The target was a response regulatory domain-containing protein from Pseudomonas. Its binding site spanned helices and neighbouring loops, mixing acidic side chains with a few basic and hydrophobic ones. The binder was an antibody Fv, with a heavy chain (HC) and a light chain (LC), each numbered sequentially.

Target sequence: MINKALRIMIADPEHAQRLRLERDLNRQGYYAIAPVPSLSDLLNLVEYGDRGFDLVLMNASLAGTEGFNLDDFCRDHSSVGQVFIYDLPPQQLTIQSAKIDDRLVFSAVQLPEAASIRRLAHKADLSRLSVIS

Starting design: VH: DVQLQESGPSLVKPSQTLSLTCSVTGDSIRRRSNSWIRKFPGNRLEYMGYVSSRGETFYNPSLKSRISITRDTSKNQYYLDLNSVTTEDTATYYCANLFGSYWGQGTLVTVSA VL: DIVLTQSPATLSVTPGNSVSLSCRASQSIGGRLHWYQQKSHESPRLLIKYASILASGIPSRFSGSGSGTDFTLSINSVETEDFGMYFCQQKYSLDRTFGGGTKLEIK

Modelled complex:
């Protein structure tokens, strides 16, 4: 069974990519989608604090913004579940193997495929339940 | 919207324990983290510490073993206990989310005989 | 410990003019610096996150810059509601040290 209430953010500067990912999520039964084009919009939605996001799909270009730090983000925003960073240059994937937070997943794929998104959404749902207990 | 409100005594005697409550409305604290900050006379801010959504804590070394930050998810509250206070602990005490985007209104606590 | 030194301690300005406030860290902190405003009898208000990213609801006349040890908060065309205290905070280490503050006051 799919948790239709799962809240998912898509953070990607390219409009076509945001639409593709949202369509793929919609076809799988996820409709609580917040597409944002920038790191500023991402941070504004997360820091408001009313309702967190169970899954964030983030293009690596946003994660690499000067001054931004993924470990600080995860530490400061415990209401965010799983974070999937995609389109990461392969050289950076090797460096990122020393991650500090187990909520972070890194990938060199340019755009996540539907099967990968489904697995991430399921993992996010399970992780949400374990925090609640 | 999430709101934070500090409560507790406004006057505490030296050597006693200062105990404050941060009440949270608008969402559950089960998936949230919280921090305590104080502002001394003279406008100096000090980060006191935090408690994570998993119950993990960090305490400012300047407060050593005098500080305890806890929570009760069933009451949707966070707590600050500061033991063995002196007049140097007189300050306005704030609770805030860990990111620093939401703050309570603050509560002035005076430590005096 | 990471020490943040804010300068000047007090800055007097005529509304309509622009100002810059300095925060210097005792060691490199990358961009892990936040800026806050605190007006009299109010709680601190987040202005700038990660050195340069404007917080939600903050007017565009505010901006932040810098990386490493030297950071600047800029206010273009100061308005009367901007007077008050400004603090920087580092988030590089867990003790999350604040600077001593800059008081922005009417000239």
């Amino acid at each position: 069974m799919i948790n239709k209430a799962l809240r998912i953010m898509i953070a990607d500067p390219e409009h076509a990519q945001r639409l593709r990912l949202e369509r793929d999520l919609n076809r799988q039964g996820y409709y609580a989608i917040a597409p944002v084009p920038s790191l500023s919009d991402l941070l504004n939605l997360v820091e408001y604090g009313d309702r967190g996001f169970d899954l964030v799909l983030m293009n690596a270009s946003l994660a690499g913004t000067e001054g931004f730090n993924l470990d600080d983000f995860c530490r400061d925003h415990s209401s965010v579940g799983q974070v999937f960073i995609y389109d990461l240059p392969p050289q950076q994937l090797t460096i990122q193997s020393a991650k500090i937070d187990d909520r972070l997943v890194f990938s060199a794929v340019q755009l996540p495929e539907a099967a990968s998104i489904r697995r991430l959404a399921h993992k996010a749902d399970l992780s949400r339940l374990s925090v609640i207990s | 919207d999430v709101q934070l409100q500090e409560s507790g005594p406004s006057l505490v005697k030296p050597s006693q324990t200062l105990s404050l409550t941060c009440s949270v409305t608008g969402d559950s604290i089960r998936r949230r983290s919280n921090s305590w900050i104080r502002k001394f006379p003279g406008n100096r801010l000090e980060y006191m510490g935090y408690v994570s959504s998993r119950g993990e804590t960090f305490y400012n070394p300047s407060l050593k073993s005098r500080i305890s930050i806890t929570r009760d998810t069933s009451k949707n509250q966070y707590y600050l206990d500061l033991n063995s206070v002196t007049t140097e602990d007189t300050a306005t005490y704030y609770c805030a989310n860990l990111f620093g985007s939401y703050w309570g209104q603050g509560t002035l606590v005076t430590v005096s005989a | 410990d990471i020490v943040l030194t804010q300068s000047p301690a007090t800055l007097s300005v005529t509304p309509g003019n622009s100002v810059s406030l300095s925060c210097r860290a005792s060691q490199s902190i990358g961009g892990r610096l936040h800026w806050y405003q605190q007006k009299s009898h109010e709680s601190p208000r987040l202005l700038i996150k990660y050195a340069s990213i404007l917080a939600s609801g903050i007017p565009s006349r505010f901006s932040g810059s810098g990386s490493g040890t030297d950071f600047t908060l800029s206010i273009n065309s100061v308005e009367t509601e901007d007077f008050g205290m400004y603090f920087c905070q580092q988030k590089y280490s867990l003790d999350r040290t604040f600077g001593g503050g800059t008081k922005l006051e009417i000239k």

All structures and binding changes described here were computed, and none was measured in the laboratory. Binder residues are marked HC or LC, and unmarked residues belong to the target. Each round was made from, and compared with, the best design so far.

In round 1, the LC Arg32Asn variant was predicted to bind more strongly than the starting design. The CDR-L1 arginine had packed against Asn69 and formed a salt bridge with Asp72, whereas asparagine hydrogen-bonded to the backbone of Gly67 and Asn69. The pose shifted and LC Arg96 paired with Asp72, so the short amide apparently suited the loop without leaving that acid unpartnered. The substitution was kept.

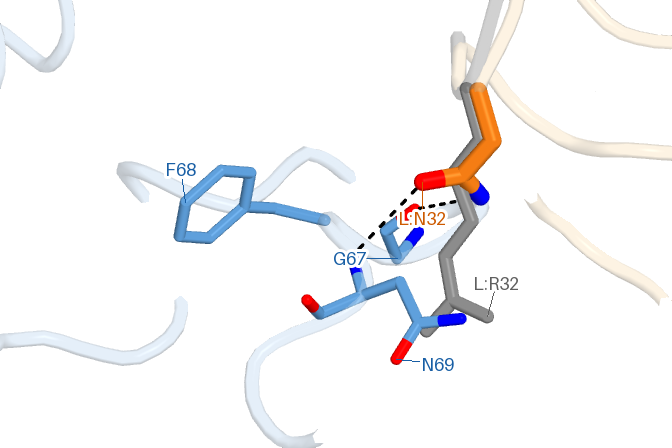
LC Arg32Asn beside Gly67, Phe68 and Asn69, with the old binder laid onto the new pose, the old side chain gray, the new one orange and target residues blue. Dashes in these pictures mark polar contacts in a single prediction; the discussion ignores those that don't recur across predictions.

In round 2, HC Arg31Tyr made for a far worse predicted binder. This CDR-H1 arginine had only grazed the target around Asp50 and Ser78, yet the variant could not be placed reliably. A rigid, neutral ring may fit these polar loops less well than a flexible cation. It was discarded.

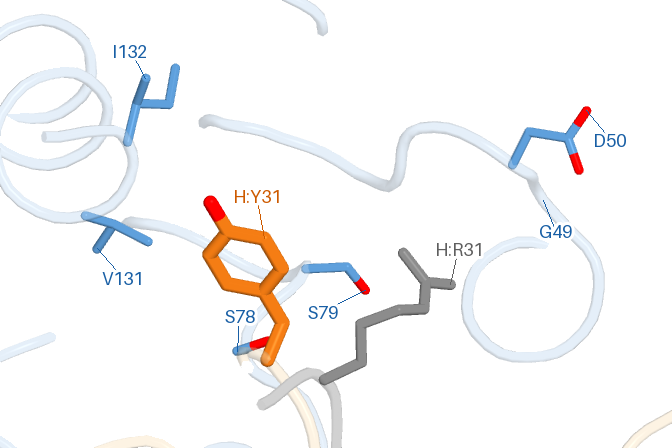
HC Arg31Tyr near Gly49, Asp50, Ser78 and Ser79, with the variant laid onto the earlier pose.

As a result of HC Ser33Arg in round 3, much predicted affinity was lost. The CDR-H1 serine had nestled against Asp76, with hydrogen bonds that included one between the backbones. Arginine gave no dependable complex, probably because it was too large, however attractive its charge. Serine stayed.

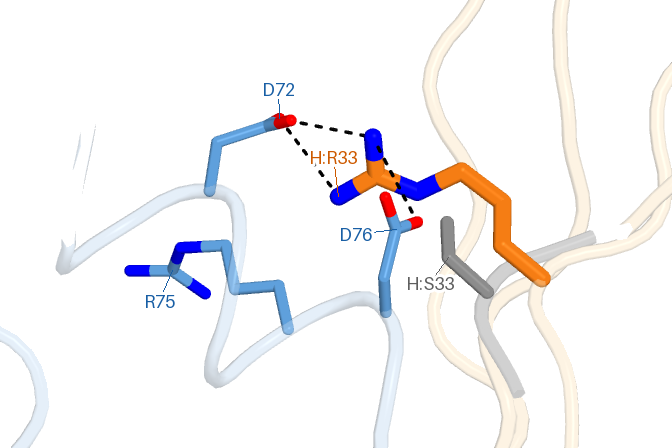
HC Ser33Arg beside Asp72, Arg75 and Asp76.

Round 4 combined HC Arg30Thr, HC Glu56Ser and LC Ala55Ser, which were expected to make binding neither stronger nor weaker. HC Thr30 preserved a backbone hydrogen bond to Ser78, HC Ser56 gave up a marginal contact with Arg75, and LC position 55 remained out of steady contact. A few contacts formed elsewhere without evident benefit, and the set was not kept.

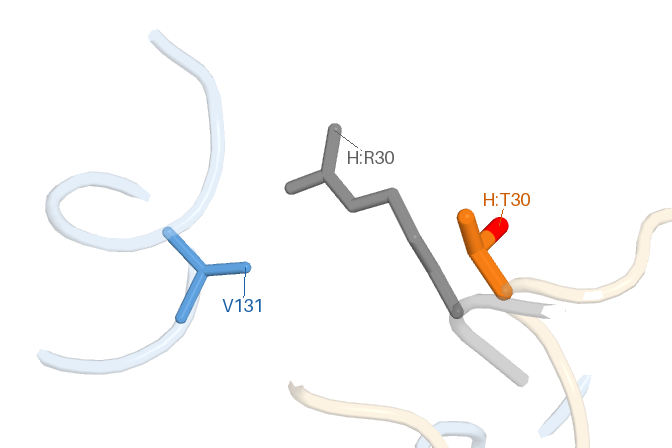
HC Arg30Thr near Val131.

With LC Tyr92Glu in round 5, predicted binding stayed put. Both side chains merely brushed Asn69, suggesting that this CDR-L3 position contributed little. The shifted pose added packing on Arg75 but cost LC Asn32 its bond to Gly67. Tyrosine was retained.

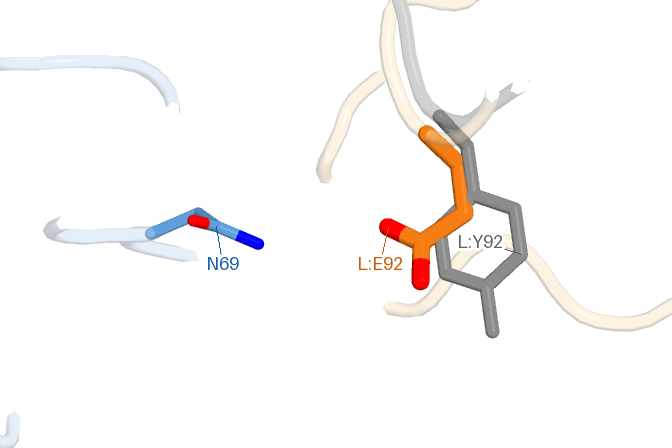
LC Tyr92Glu beside Asn69, with the old binder laid onto the new pose.

The round 6 variant, carrying HC Ser33Asp, LC Asn32Tyr and LC Arg96Phe, was predicted to bind far less strongly. The original residues had bonded to Asp76, the Gly67 and Asn69 backbone, and Asp72, respectively, and no trustworthy pose remained. An acid facing Asp76, a bulky ring against the loop and a missing salt bridge were all plausible causes, but could not be separated. None was kept.

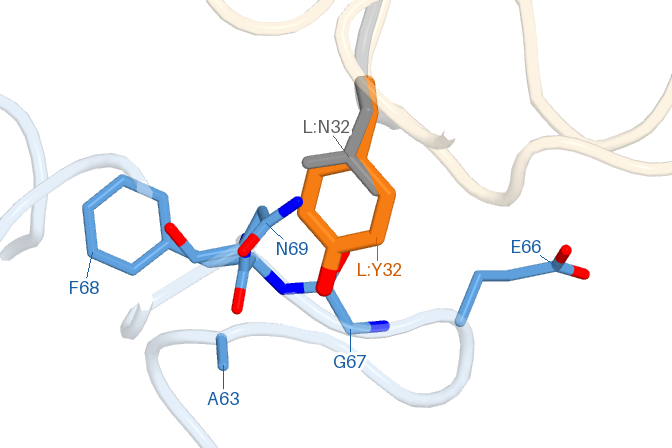
LC Asn32Tyr near Glu66, Gly67, Phe68 and Asn69, with the variant laid onto the earlier pose.

In round 7, HC Ser52Gln, LC Tyr50Ile and LC Tyr92His made for an essentially unchanged binder in the model. HC Gln52 replaced packing on Arg75 with a hydrogen bond to its backbone. LC Ile50 kept contact with Phe68 but exchanged Leu43 for Gly67, and LC His92 lost the faint touch on Asn69. Gains and losses in the shifted pose may have cancelled, and the set was dropped.

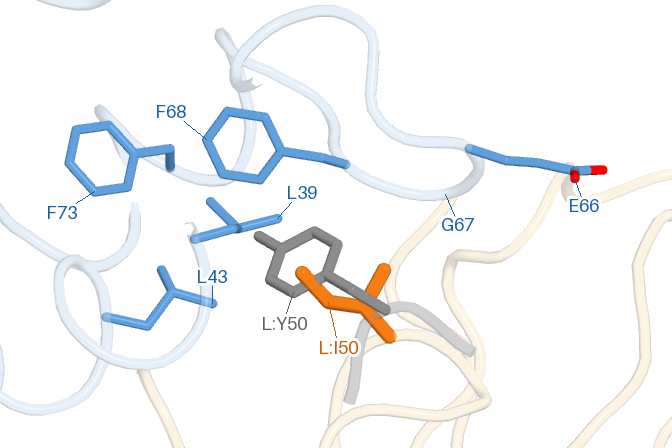
LC Tyr50Ile among Leu39, Leu43, Gly67, Phe68 and Phe73.

HC Glu56Leu, in round 8, cost a great deal of predicted affinity. The CDR-H2 glutamate had made only glancing contact with Arg75, so the contacts did not explain why the variant lacked a reliable pose. Since serine had been tolerated in round 4, added hydrophobicity was a likelier cause than lost charge. Glutamate stayed.

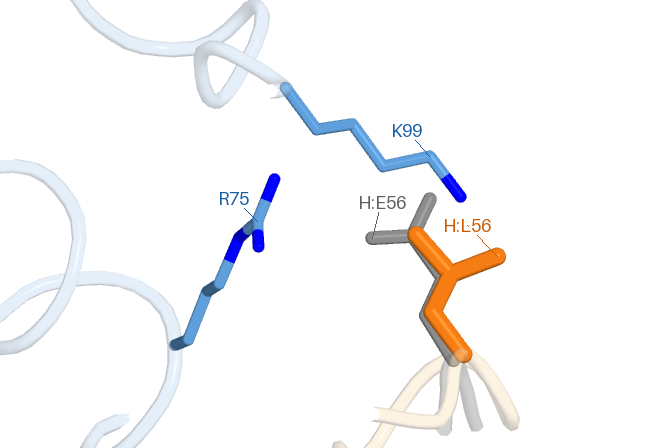
HC Glu56Leu near Arg75 and Lys99, with the variant laid onto the earlier pose.

In round 9, there was reason to expect that LC Ile53Trp made binding much weaker. The CDR-L2 isoleucine had rested on Leu39 and Ser40, while tryptophan left the complex uncertain. The indole was probably too large for this patch of helix, and it was rejected.

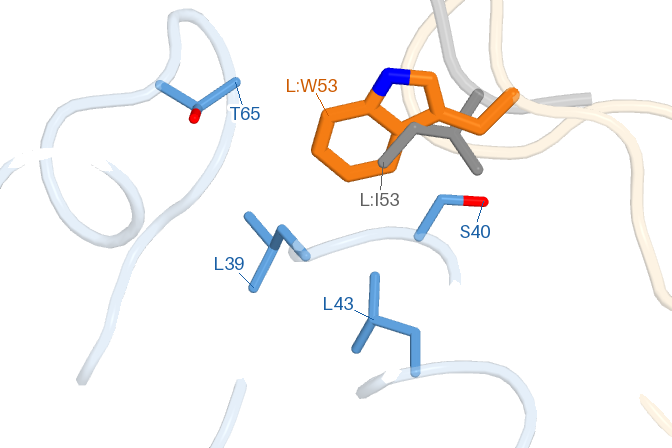
LC Ile53Trp beside Leu39, Ser40, Leu43 and Thr65.

With HC Ser53Gly in round 10, predicted binding went up. The CDR-H2 serine had hydrogen-bonded to the Arg75 backbone and packed on Ser78, whereas glycine bonded to Ser78 through its own backbone. LC Gly31 also gained a backbone bond with Glu66, and LC Asn32 and LC Lys91 packed on Asn69 and Asp72. Removing the side chain may have let both chains settle more closely. This became the best design so far.

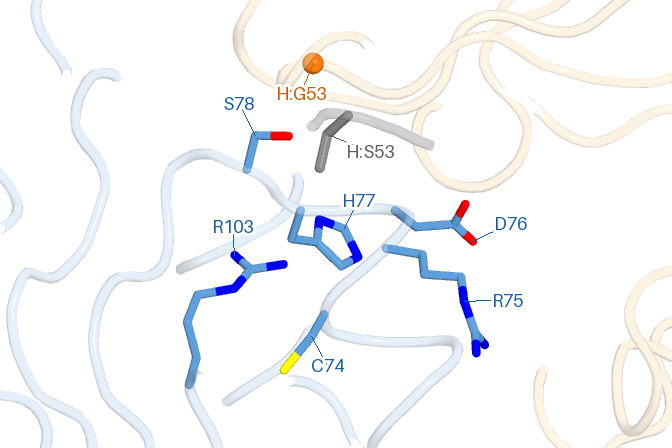
HC Ser53Gly beside Arg75, Asp76, His77 and Ser78.

In round 11, the LC Gly30Leu variant was predicted to bind far less strongly. The CDR-L1 glycine had lain just within reach of Glu66, and leucine only skimmed Gly67. The pose shifted, breaking backbone bonds from HC Arg32 to Glu47 and from HC Ser33 to Asp76. Bulk at this edge seemed to unseat the other chain, and glycine was retained.

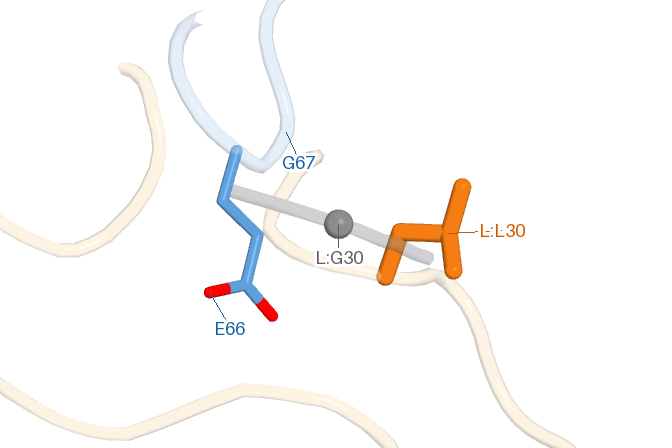
LC Gly30Leu beside Glu66 and Gly67.

Round 12 brought together HC Ser33Tyr, HC Arg54Asp and HC Gly100Arg, which made for a far worse predicted binder. HC Ser33 had gripped Asp76, HC Arg54 had formed salt bridges with Asp101 and Asp102, and HC Gly100 had made no steady contact. The variant could not be docked with confidence. Crowding at Asp76 or charge repulsion could have been responsible, although no substitution was isolated. All were discarded.

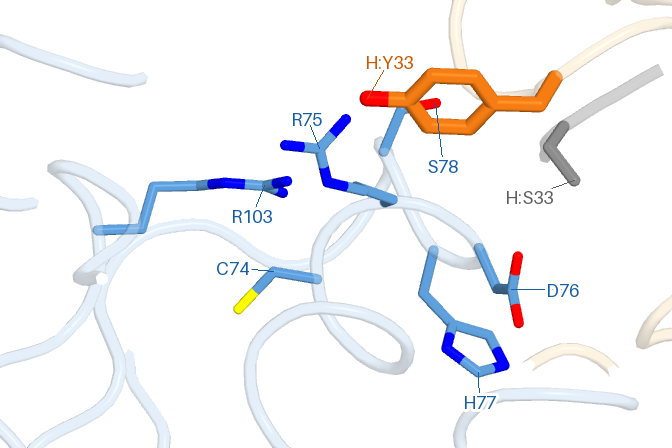
HC Ser33Tyr beside Arg75, Asp76, His77 and Ser78.

As a result of HC Arg32Lys in round 13, predicted affinity fell sharply. The CDR-H1 arginine had packed on Glu47 and hydrogen-bonded to the backbone of Val46 and Glu47. Lysine held no steady contact, and neighbouring HC Ser33 lost its bonds to Asp76. Charge alone was evidently insufficient, probably because one amino group could not replace the several donors of a guanidinium. Arginine stayed.

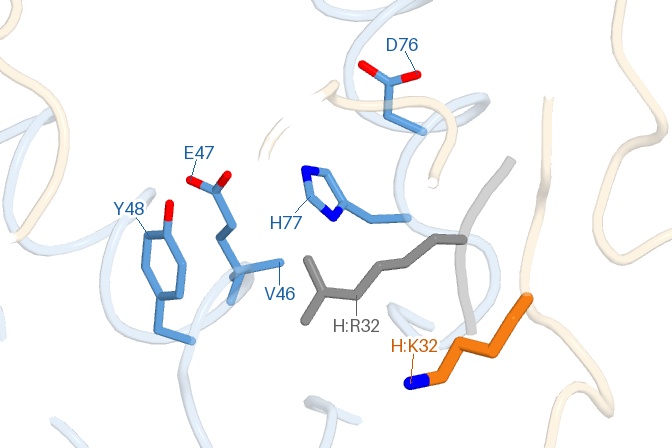
HC Arg32Lys beside Val46, Glu47, Tyr48 and Asp76.

In round 14, HC Arg31Asn was expected to make binding weaker. The arginine by then reached the Gly49 backbone and shared a backbone bond with Ser78. Asparagine kept the latter and added contacts with Ser79, but lost Gly49, while HC Ser33 loosened its hold on Asp76. Together with round 2, this suggested a preference for a long, flexible cation. It was not kept.

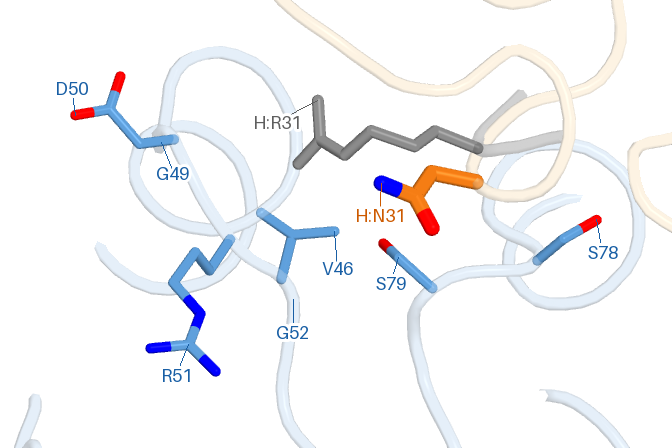
HC Arg31Asn near Gly49, Asp50, Arg51, Ser78 and Ser79.

With LC Gly30Met in round 15, predicted binding went down. Methionine packed on Glu66, which glycine had scarcely reached, but HC Ser33 lost its bonds and packing with Asp76. As with leucine, a larger residue seemed to disturb a distant anchor, though the flexible methionine cost less. Glycine again stayed.

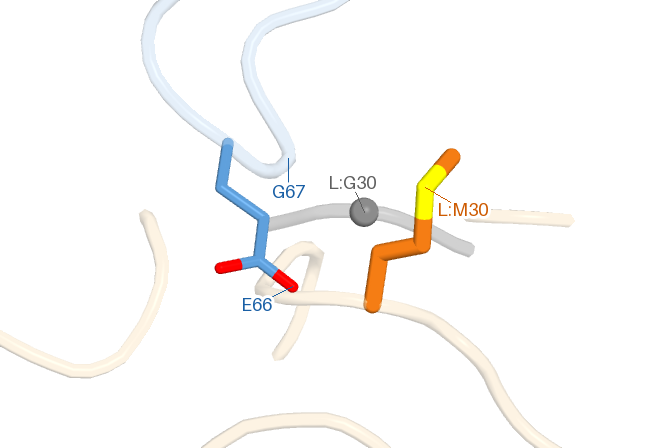
LC Gly30Met beside Glu66 and Gly67.

The round 16 variant, carrying HC Leu98Ala, HC Phe99Pro and LC Gly31Ser, was predicted to bind more strongly. In CDR-H3, HC Ala98 packed on Asp76 where leucine had made no steady contact, and HC Pro99 kept Glu47 while giving up Asp76 and His77. LC Ser31 lost the backbone bond with Glu66, but HC Ser33 and HC Tyr50 gained hydrogen bonds to Arg75. A more compact CDR-H3 may have allowed a closer fit, although no single substitution could be credited. All were kept.

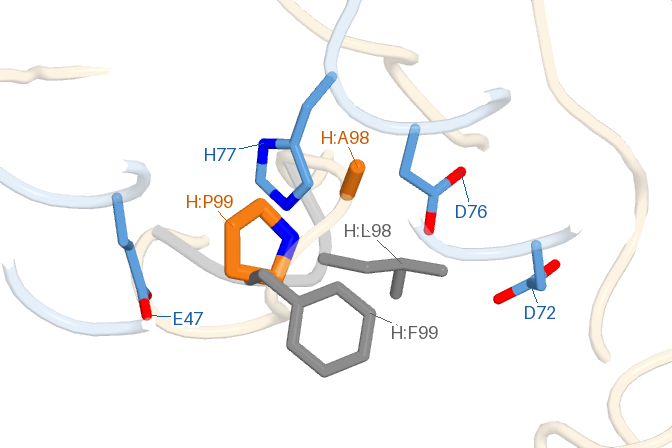
HC Phe99Pro and HC Leu98Ala near Glu47, Asp72, Asp76 and His77.

This variant was the best design overall, with a confidently modelled interface and far stronger predicted binding than the start. It carried HC Ser53Gly, HC Leu98Ala, HC Phe99Pro, LC Gly31Ser and LC Arg32Asn.

Final design: VH: DVQLQESGPSLVKPSQTLSLTCSVTGDSIRRRSNSWIRKFPGNRLEYMGYVSGRGETFYNPSLKSRISITRDTSKNQYYLDLNSVTTEDTATYYCANAPGSYWGQGTLVTVSA VL: DIVLTQSPATLSVTPGNSVSLSCRASQSIGSNLHWYQQKSHESPRLLIKYASILASGIPSRFSGSGSGTDFTLSINSVETEDFGMYFCQQKYSLDRTFGGGTKLEIK

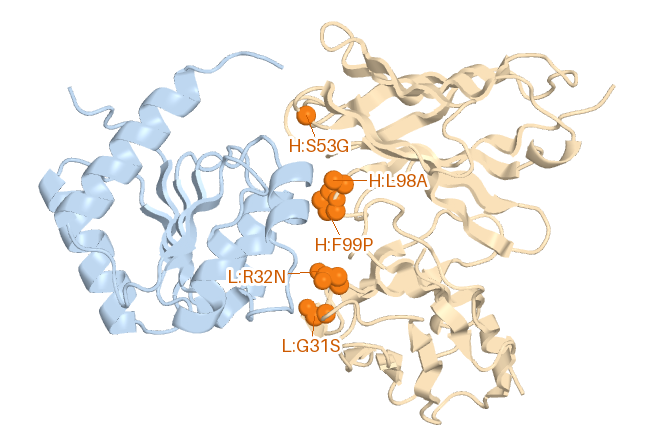
The whole final complex, with the target pale blue, the binder pale orange and side chains that differ from the start as orange spheres.

For this target, the predictions favored a small hydrogen-bonding residue against Asp76, supplied by HC Ser33, with arginines at HC positions 31 and 32 to reach the backbone from Val46 to Asp50. They also favored a short amide at LC position 32 for the backbone of Gly67 and Asn69. Cations met the target's acids in the final model: LC Lys91 and LC Arg96 at Asp72 and Asp76, LC Lys49 at Glu47, and HC Arg54 at Asp102. LC Tyr50 and LC Ile53 covered the hydrophobic patch of Leu39, Leu43 and Phe68.

Elsewhere, the predictions favored compactness, with glycine at HC position 53 and LC position 30, and alanine and proline at HC positions 98 and 99, although that pair was tested only as part of a set. They argued against bulk at HC position 33 or LC positions 30 and 53, leucine at HC position 56, replacing HC Arg31 or HC Arg32, and peripheral contacts gained at the expense of the hold on Asp76.